# Editing a nanobody against dynein light chain roadblock

The starting design is a 123-residue nanobody (VHH) modelled against the dynein light chain roadblock of Euthyneura, whose sequence here may represent a single domain.

Target sequence: MSQQQVEEIMKRINSHKGVKALIIINKDGLLLKTNMEMNATTEQLIKNIHELSLAARRLIRDVDPHDDLMFLRTLSDKDEILISPDVNFTVIVIQEHSGDVSKVASDASWTS

Starting nanobody: QVQLVESGGGLVQAGGSLRLSCAASESSSSLKTMGWFRQAPGPEREFVATIILSGGTTYYRNSVKGRFTISRDNAKNTVYLQMNNMKPEDTAVYYCAADDWYVIRYDELFEYWGQGTQVTVSS

Backbone model:
């Protein structure tokens, strides 16, 4: 991934008002950049997210070995975690979603 | 806006020492990371050293570890690069870099840059 690609991703993400945190890790899960406070809780979170992304990638490849994980989104009651893996980097965004996700999911379901 | 001003560059004989300074502007109170990169003719800019300002944790390029030391003076918003046992291969323009976030070693991830200071090591 080129420096220009990284900069473009960061600009796009930082323009969103709901973003609480940005984390960039390399393919081995080593932290490269974050705005989060660095403590044991953050380090464990990064480790857990990396392991989750590896498992999700495994799932996709078990279904079709010529496919690959492009994007992983997890939602909790308060937040969502967006995980965008790439060859050299994984970009992780934590953002507020209260209310908006439920409305988007309802709007996307034509029969619900 | 953060402004970074490097100083201390110059000519030094192989085996000699030189100390670089990088002063950050008063608006720099939000900075979490500062570091040094260098660019010789030809290849891309390369990582030299980084320091996390709050805890003082440091990271070094393997080829300079043991010879170079990055340090900080938070009261003056200044970081230093003490370069000992210098080699002709250390000849480059040295750039100070800084960021509001924690950044370890990749130059494309640093937002603020100085103008650079020339360091020349003669044999």
């Amino acid at each position: 991934m080129s420096q220009q690609q990284v900069e473009e991703i960061m600009k796009r993400i930082n323009s969103h008002k709901g973003v609480k945190a940005l984390i960039i890790i390399n393919k081995d899960g080593l932290l490269l950049k974050t705005n989060m406070e660095m403590n044991a809780t953050t380090e464990q979170l990064i480790k857990n997210i990396h392991e989750l992304s590896l498992a999700a990638r495994r799932l996709i490849r078990d279904v079709d070995p010529h496919d690959d994980l492009m994007f992983l989104r997890t939602l909790s009651d308060k937040d969502e975690i967006l995980i965008s893996p790439d060859v050299n980097f994984t970009v992780i965004v934590i953002q507020e979603h209260s209310g908006d996700v439920s409305k988007v999911a309802s709007d996307a379901s034509w029969t619900s | 806006q953060v402004q970074l001003v490097e100083s201390g560059g110059g000519l030094v004989q192989a085996g000699g020492s030189l100390r670089l300074s990088c002063a950050a502007s008063e608006s720099s109170s939000s900075l979490k990371t500062m570091g040094w990169f260098r660019q010789a003719p030809g290849p891309e800019r390369e990582f030299v050293a980084t320091i996390i300002l709050s805890g003082g944790t440091t990271y070094y390029r393997n080829s300079v570890k043991g010879r170079f030391t990055i340090s900080r003076d938070n009261a003056k918003n200044t970081v230093y690069l003490q370069m000992n046992n210098m080699k002709p291969e250390d000849t480059a323009v040295y750039y100070c870099a800084a960021d509001d976030w924690y950044v370890i070693r990749y130059d494309e991830l640093f937002e603020y840059w100085g103008q650079g200071t020339q360091v020349t090591v003669s044999s």

Every structure and binding effect described here is a computed prediction, with no measurement behind it. Residues are numbered sequentially along each chain, without an antibody numbering scheme.

The nanobody sits on the target through CDR3. Binder Y102 and I104 form backbone-to-backbone hydrogen bonds with target strand residues T34 and L32, and binder D99 makes a salt bridge with target K33 between them. Binder W101, V103, Y106, E108 and L109 rest against this strand and the neighboring surface, including the target's N-terminal helix.

All edits are to the binder. Each mutant is built from, and compared with, the best design so far, called the incumbent.

## D99N

Set against the incumbent, the D99N mutant is predicted to bind worse. Aspartate at this CDR3 position pairs with the positive charge of target K33. Asparagine is nearly the same shape but neutral, and the mutant has no reliably modelled pose. The charge therefore seems to matter, and D99 stays.

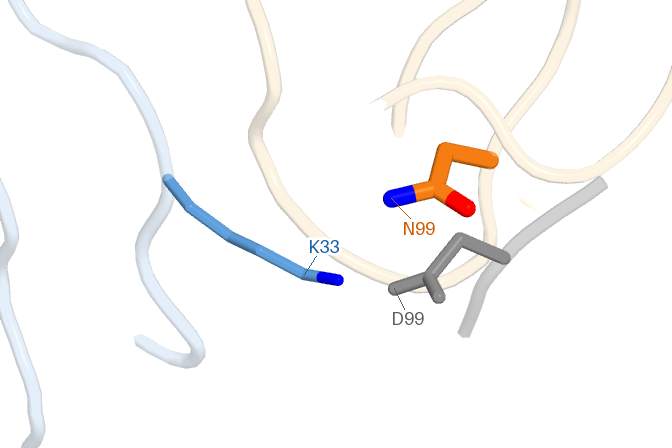
D99N beside target K33, with the old side chain in gray, the new one in orange and target residues in blue. Dashes in these pictures mark polar contacts in a single prediction; only those that persist from model to model count as bonds in the text.

## Y102R

With Y102R, recognition of the target is expected to deteriorate. Besides its backbone bond, the tyrosine lies against target T34, M36, E37 and M38. Arginine might in principle pair with E37, but no dependable pose emerges. A flexible, charged chain is probably a poor substitute for a ring beside these methionines.

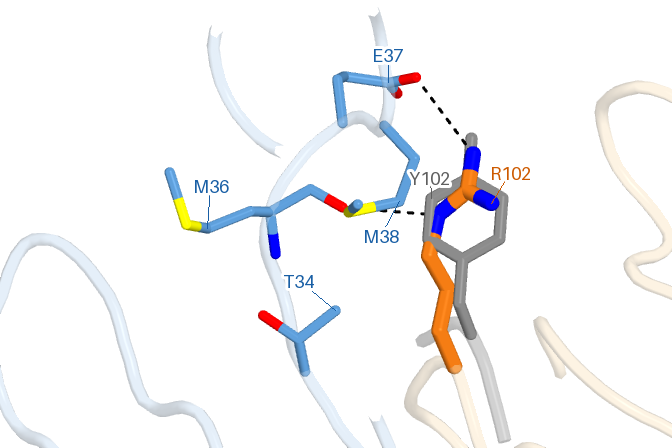
Y102R with target T34, M36, E37 and M38.

## I104Y

The prediction for I104Y is essentially no change in binding. Tyrosine preserves the backbone bond to target L32 and adds contact with L31. Elsewhere, binder S54 gains a hydrogen bond to target E37, but binder Y102 loses touch with M38, and binder E111 approaches the like-charged target E7. These shifts may cancel, and the incumbent keeps I104.

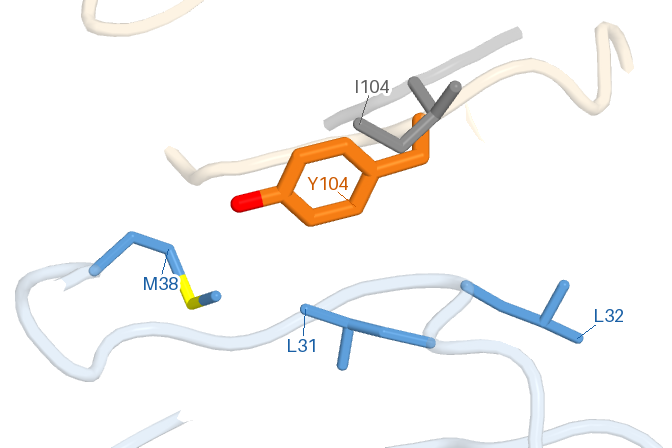
I104Y with target L31, L32 and M38.

## Y102D

The computed effect of Y102D is unfavorable for binding. Aspartate removes the ring that covers target T34 through M38 and would put a negative charge near E37. The mutant's placement is uncertain. Since both charges fare poorly here, loss of the ring's packing is the simplest shared explanation.

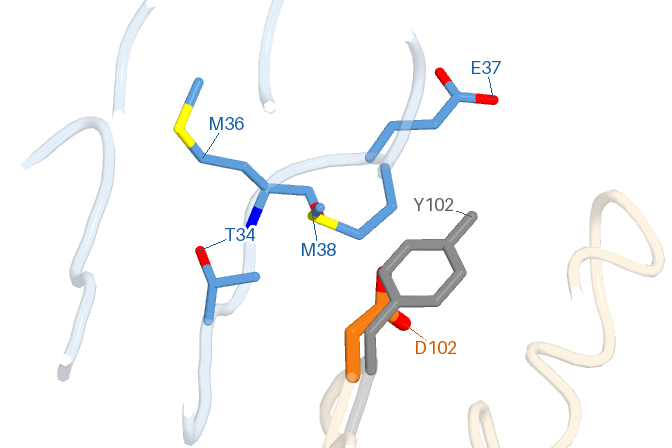
Y102D with target T34, M36, E37 and M38.

## W101H

The W101H mutant is modelled as a weaker binder than the incumbent. Tryptophan touches target M10, L22 and the stretch from K33 to N35, whereas the histidine mutant finds no convincing pose. Histidine is aromatic but considerably more polar, which may suit this partly hydrophobic site badly. The edit is dropped.

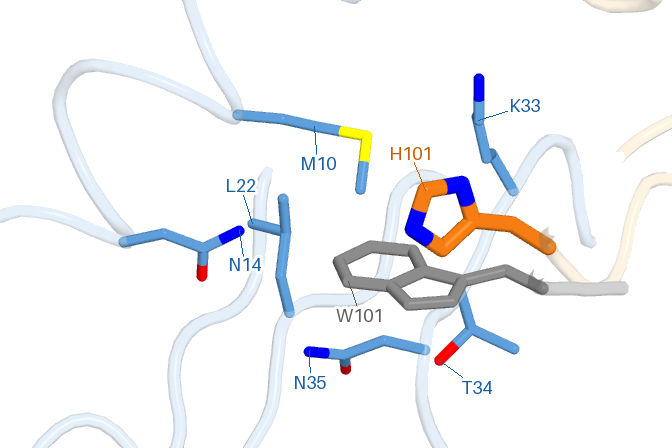
W101H with target M10, N14, L22, K33, T34 and N35.

## D99E

If D99E is made, predicted recognition declines. Glutamate retains the charge that pairs with target K33 but extends it by a methylene group, and the complex can no longer be modelled with confidence. Together with D99N, this suggests that the position needs both a negative charge and aspartate's short reach.

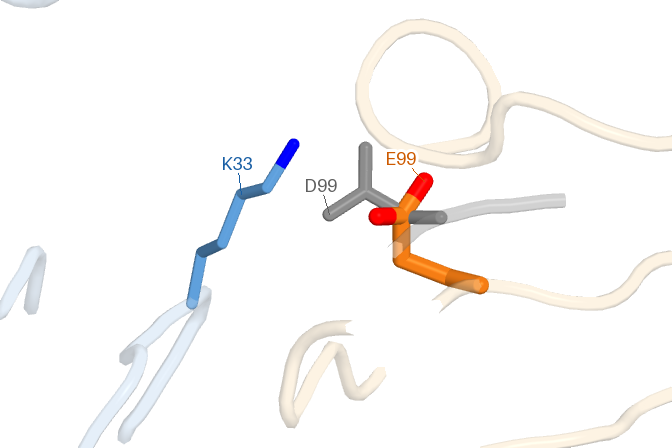
D99E beside target K33.

## T57R

For T57R, the prediction is a gain in binding. The threonine, in CDR2, has no consistent contact with the target. Arginine reaches far enough to lie against target N39 and form a salt bridge with helix residue E43, while binder S54 gains a hydrogen bond to target E37. A long, positive side chain suits this acidic patch and plausibly provides an anchor outside CDR3. This mutant becomes the incumbent.

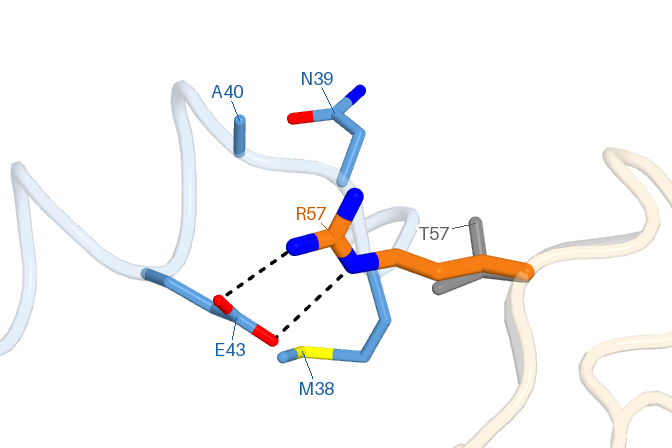
T57R with target M38, N39, A40 and E43, the old binder laid onto the new pose.

## D99N on the T57R background

Here D99N is computed to be strongly unfavorable for binding. Neutralizing the partner of target K33 again leaves the pose unresolved. The added CDR2 salt bridge apparently cannot stand in for this one, so D99 is retained.

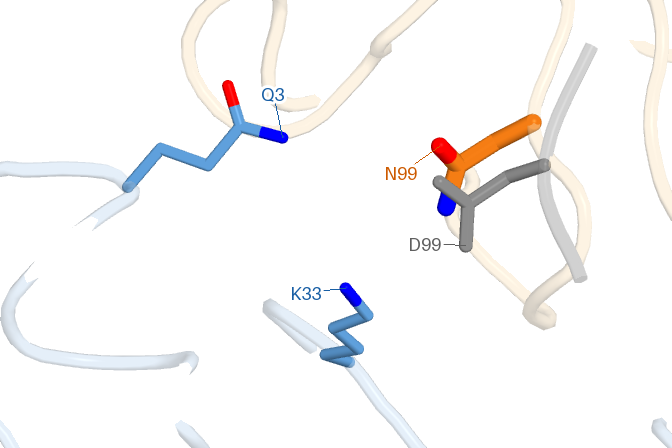
D99N with target Q3 and K33.

## W101F

Compared with the incumbent, W101F is predicted to bind better. Phenylalanine keeps the contacts with target M10, K33, T34 and N35 while giving up those with N14 and L22. The contacts alone do not explain the gain. Considering histidine's result too, the site may prefer a compact ring provided it is nonpolar. F101 is carried forward.

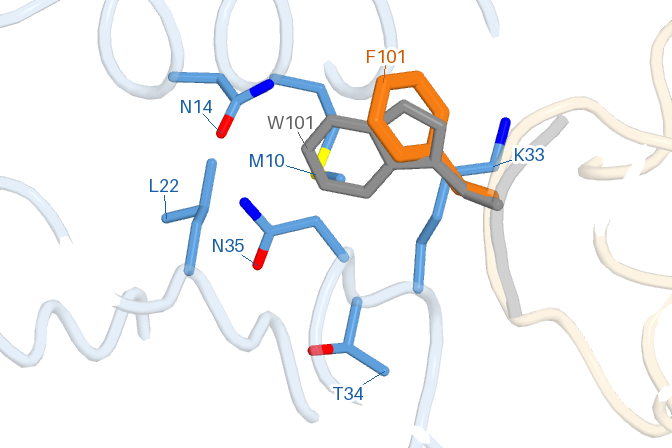
W101F with target M10, N14, L22, K33, T34 and N35.

## D99Y

With D99Y, recognition is expected to fall sharply. A bulky, neutral ring cannot reproduce the salt bridge to target K33, and no trustworthy pose is found. This again fits a need for a short acidic side chain.

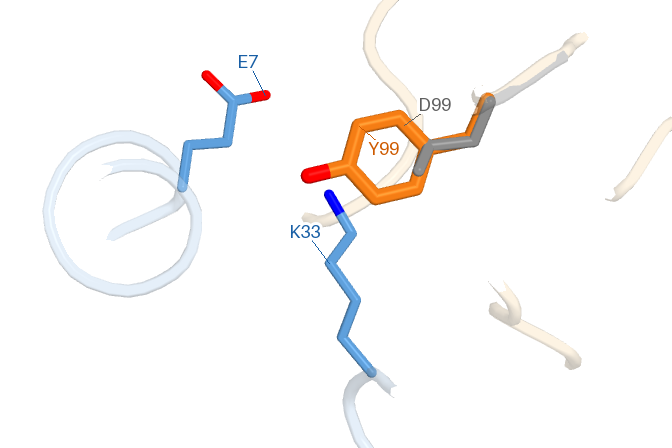
D99Y with target E7 and K33, the variant laid onto the earlier design's pose.

## Y106H

The modelled outcome of Y106H is a large loss of binding. Histidine touches target L32 just as tyrosine does, and binder L109 gains contact with K33. The losses appear in CDR2, where I52, R57 and Y59 give up contacts with target M38, N39 and E43, respectively. A smaller, more polar ring may sit less well on the leucine and shift the whole nanobody, though the local contacts do not establish this. Y106 stays.

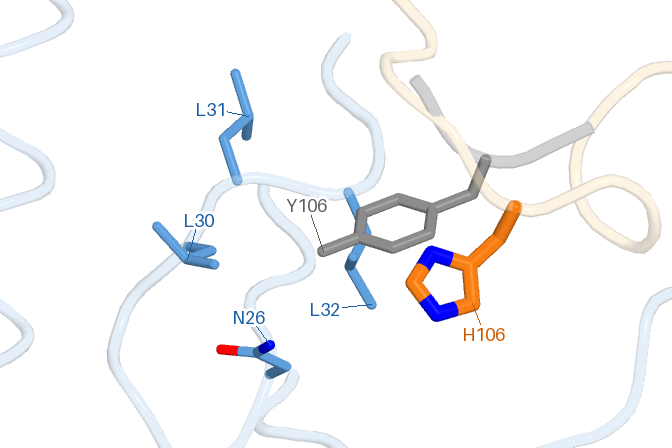
Y106H with target N26, L30, L31 and L32.

## I104R

The predicted effect of I104R on binding is markedly unfavorable. In the incumbent, isoleucine rests on target L31. Arginine makes a backbone bond to L32 but lacks that side-chain contact. Binder R57 also leaves target N39, binder Y59 loses its hydrogen bond to E43, and binder L109 leaves V6. Because tyrosine was tolerated earlier, charge beside the leucines is a likelier problem than size.

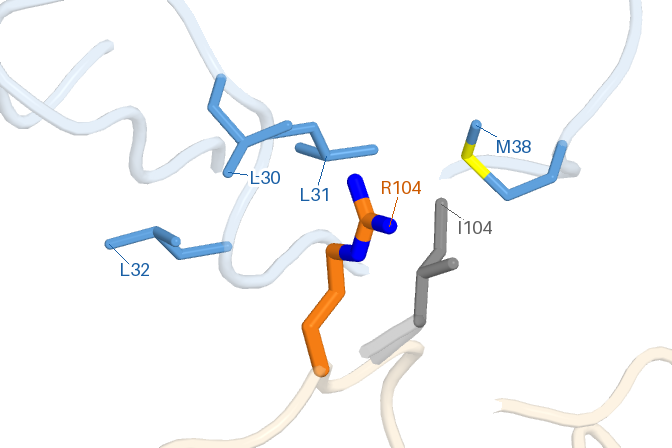
I104R with target L30, L31, L32 and M38.

## L109W

Against the incumbent, the L109W mutant is modelled as the stronger binder. The CDR3 leucine touches target V6 and L32 and hydrogen-bonds through its backbone to K33. Tryptophan keeps all of this and spreads onto Q3, E7, I24, F89 and more of K33. Its broad ring appears to fill a largely hydrophobic space between helix and strands that leucine only partly occupies. Binder E111 also gains a salt bridge with target K11. This mutant is the new incumbent.

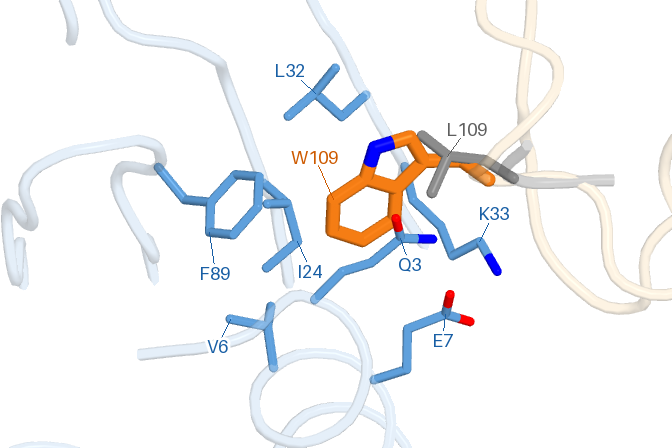
L109W with target Q3, V6, E7, I24, L32, K33 and F89.

## G55N + Y106F

When G55N and Y106F are made together, recognition is expected to improve. In CDR2, glycine only grazes target E37, whereas asparagine hydrogen-bonds to E37 and to the backbone of M38. In CDR3, phenylalanine keeps tyrosine's contact with target L32 and adds L30, a sensible match of nonpolar ring to leucines.

Binder Y59 also settles against target E43, although some contacts lapse, including binder F101 with T34 and the hydrogen bond from binder Y102 to E37. Neither edit is tried alone, so the gain belongs to the pair, and both are carried forward.

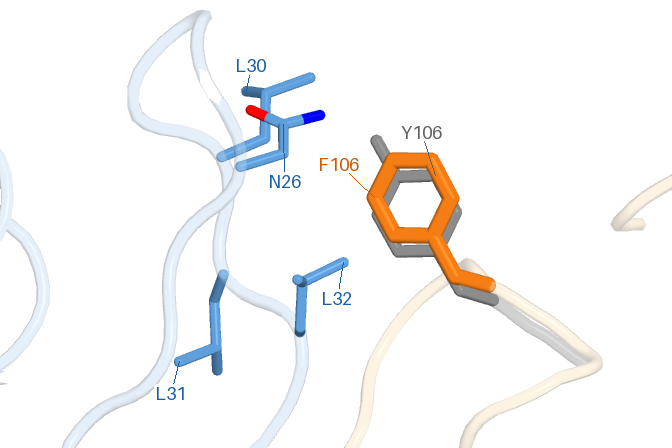
Y106F with target N26, L30, L31 and L32.

## Y59M + V103F

The prediction for Y59M + V103F is a steep loss of binding. Y59 in CDR2 lies against target E43 and hydrogen-bonds to it, a bond methionine cannot replace. V103 in CDR3 rests on target K33, where phenylalanine would need much more room. With no secure pose, this mutant cannot show which edit is responsible. Neither is kept.

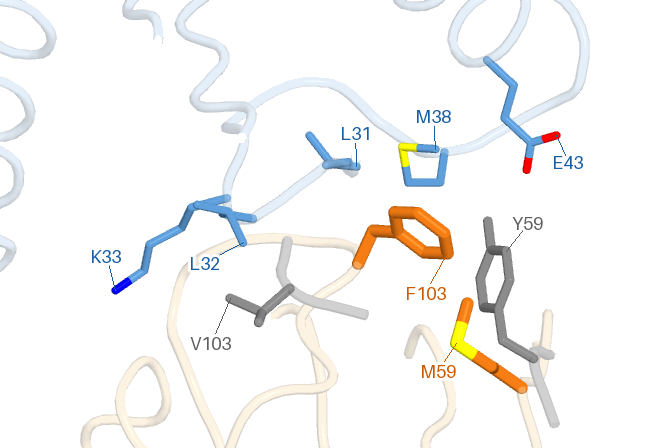
Y59M + V103F with target L31, L32, K33, M38 and E43.

## V103F

Alone, V103F is computed to be highly unfavorable for binding, again without a credible pose. Replacing the small valine with a ring may crowd target K33 and disturb the adjoining backbone pairing. This edit is sufficient to account for the preceding loss, leaving the effect of Y59M unknown.

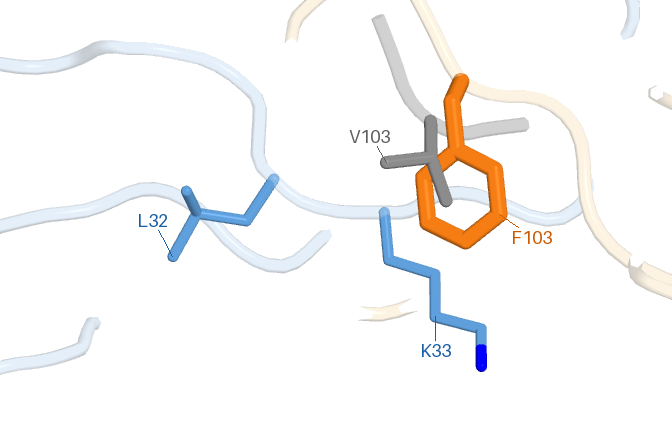
V103F with target L32 and K33.

## I52F + E111L

The I52F + E111L mutant is predicted to bind less well than the incumbent. At CDR2 position 52, phenylalanine touches target M38 as isoleucine does. At CDR3 position 111, leucine trades the salt bridge with target K11 for contact with the polar helix residues Q3, Q4 and E7.

Binder D100 now pairs with K11, but both it and binder D99 come close to the negatively charged target E7. Binder Y59, Y102 and W109 also lose some packing. Charge repulsion may contribute, but the edits cannot be judged separately, and both are dropped.

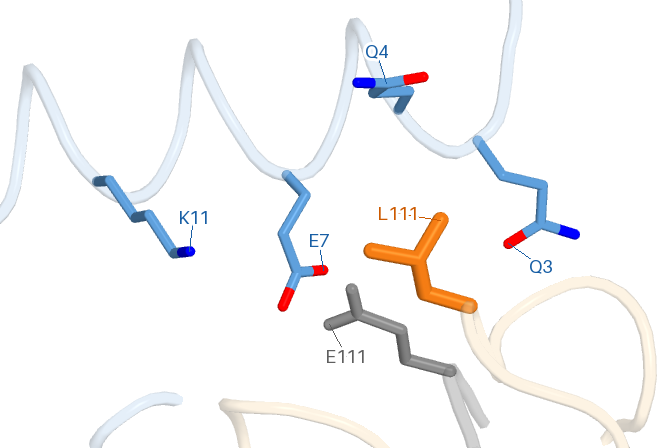
E111L with target Q3, Q4, E7 and K11.

## N55D

With N55D, predicted recognition deteriorates greatly. Asparagine's amide can donate hydrogen bonds to target E37 and the M38 backbone. Aspartate loses those bonds and sets a negative charge beside E37, so repulsion is a likely cause. Binder F101 regains target T34 but loses K11, and binder Y102 recovers its bond to E37, apparently without compensating. N55 stays.

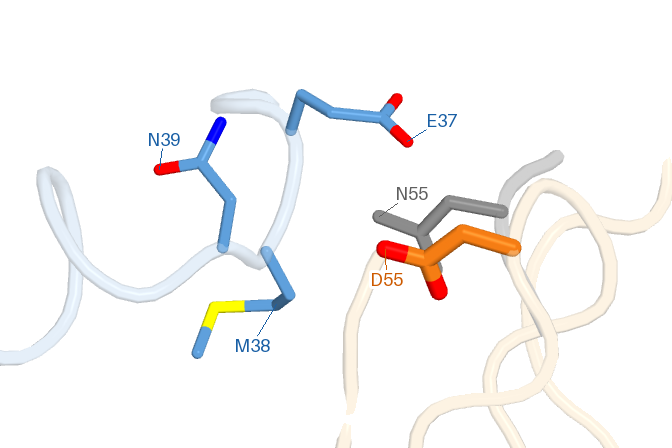
N55D with target E37, M38 and N39.

## The final design

The best design carries G55N + T57R + W101F + Y106F + L109W. It is predicted to bind far better than the starting nanobody, and its interface is modelled with confidence.

Final nanobody: QVQLVESGGGLVQAGGSLRLSCAASESSSSLKTMGWFRQAPGPEREFVATIILSNGRTYYRNSVKGRFTISRDNAKNTVYLQMNNMKPEDTAVYYCAADDFYVIRFDEWFEYWGQGTQVTVSS

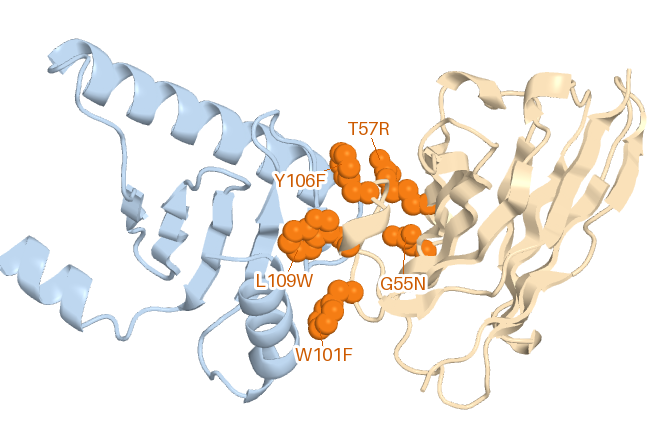
The whole final complex, with the target in pale blue, the binder in pale orange and side chains that differ from the start as orange spheres.

## What this target wants from a binder

The predictions favor a CDR3 that follows the target's L32–T34 strand, with aspartate at binder position 99 to meet K33, a small valine at 103 and tyrosine at 102 to cover T34 through M38. Hydrophobic side chains surround this core: phenylalanine at 101 beside target M10, isoleucine or tyrosine at 104 beside L31, phenylalanine at 106 on L30 and L32, and a broad tryptophan at 109 among V6, I24 and F89.

At the edges, the models favor complementary polar groups. Binder S54 and N55 hydrogen-bond to target E37, binder R57 and Y59 engage E43, and binder E111 pairs with K11.

The predictions argue against neutralizing or lengthening D99, histidine at 101 or 106, charge at 102 or 104, a bulky ring at 103, and an acidic side chain at 55 facing target E37.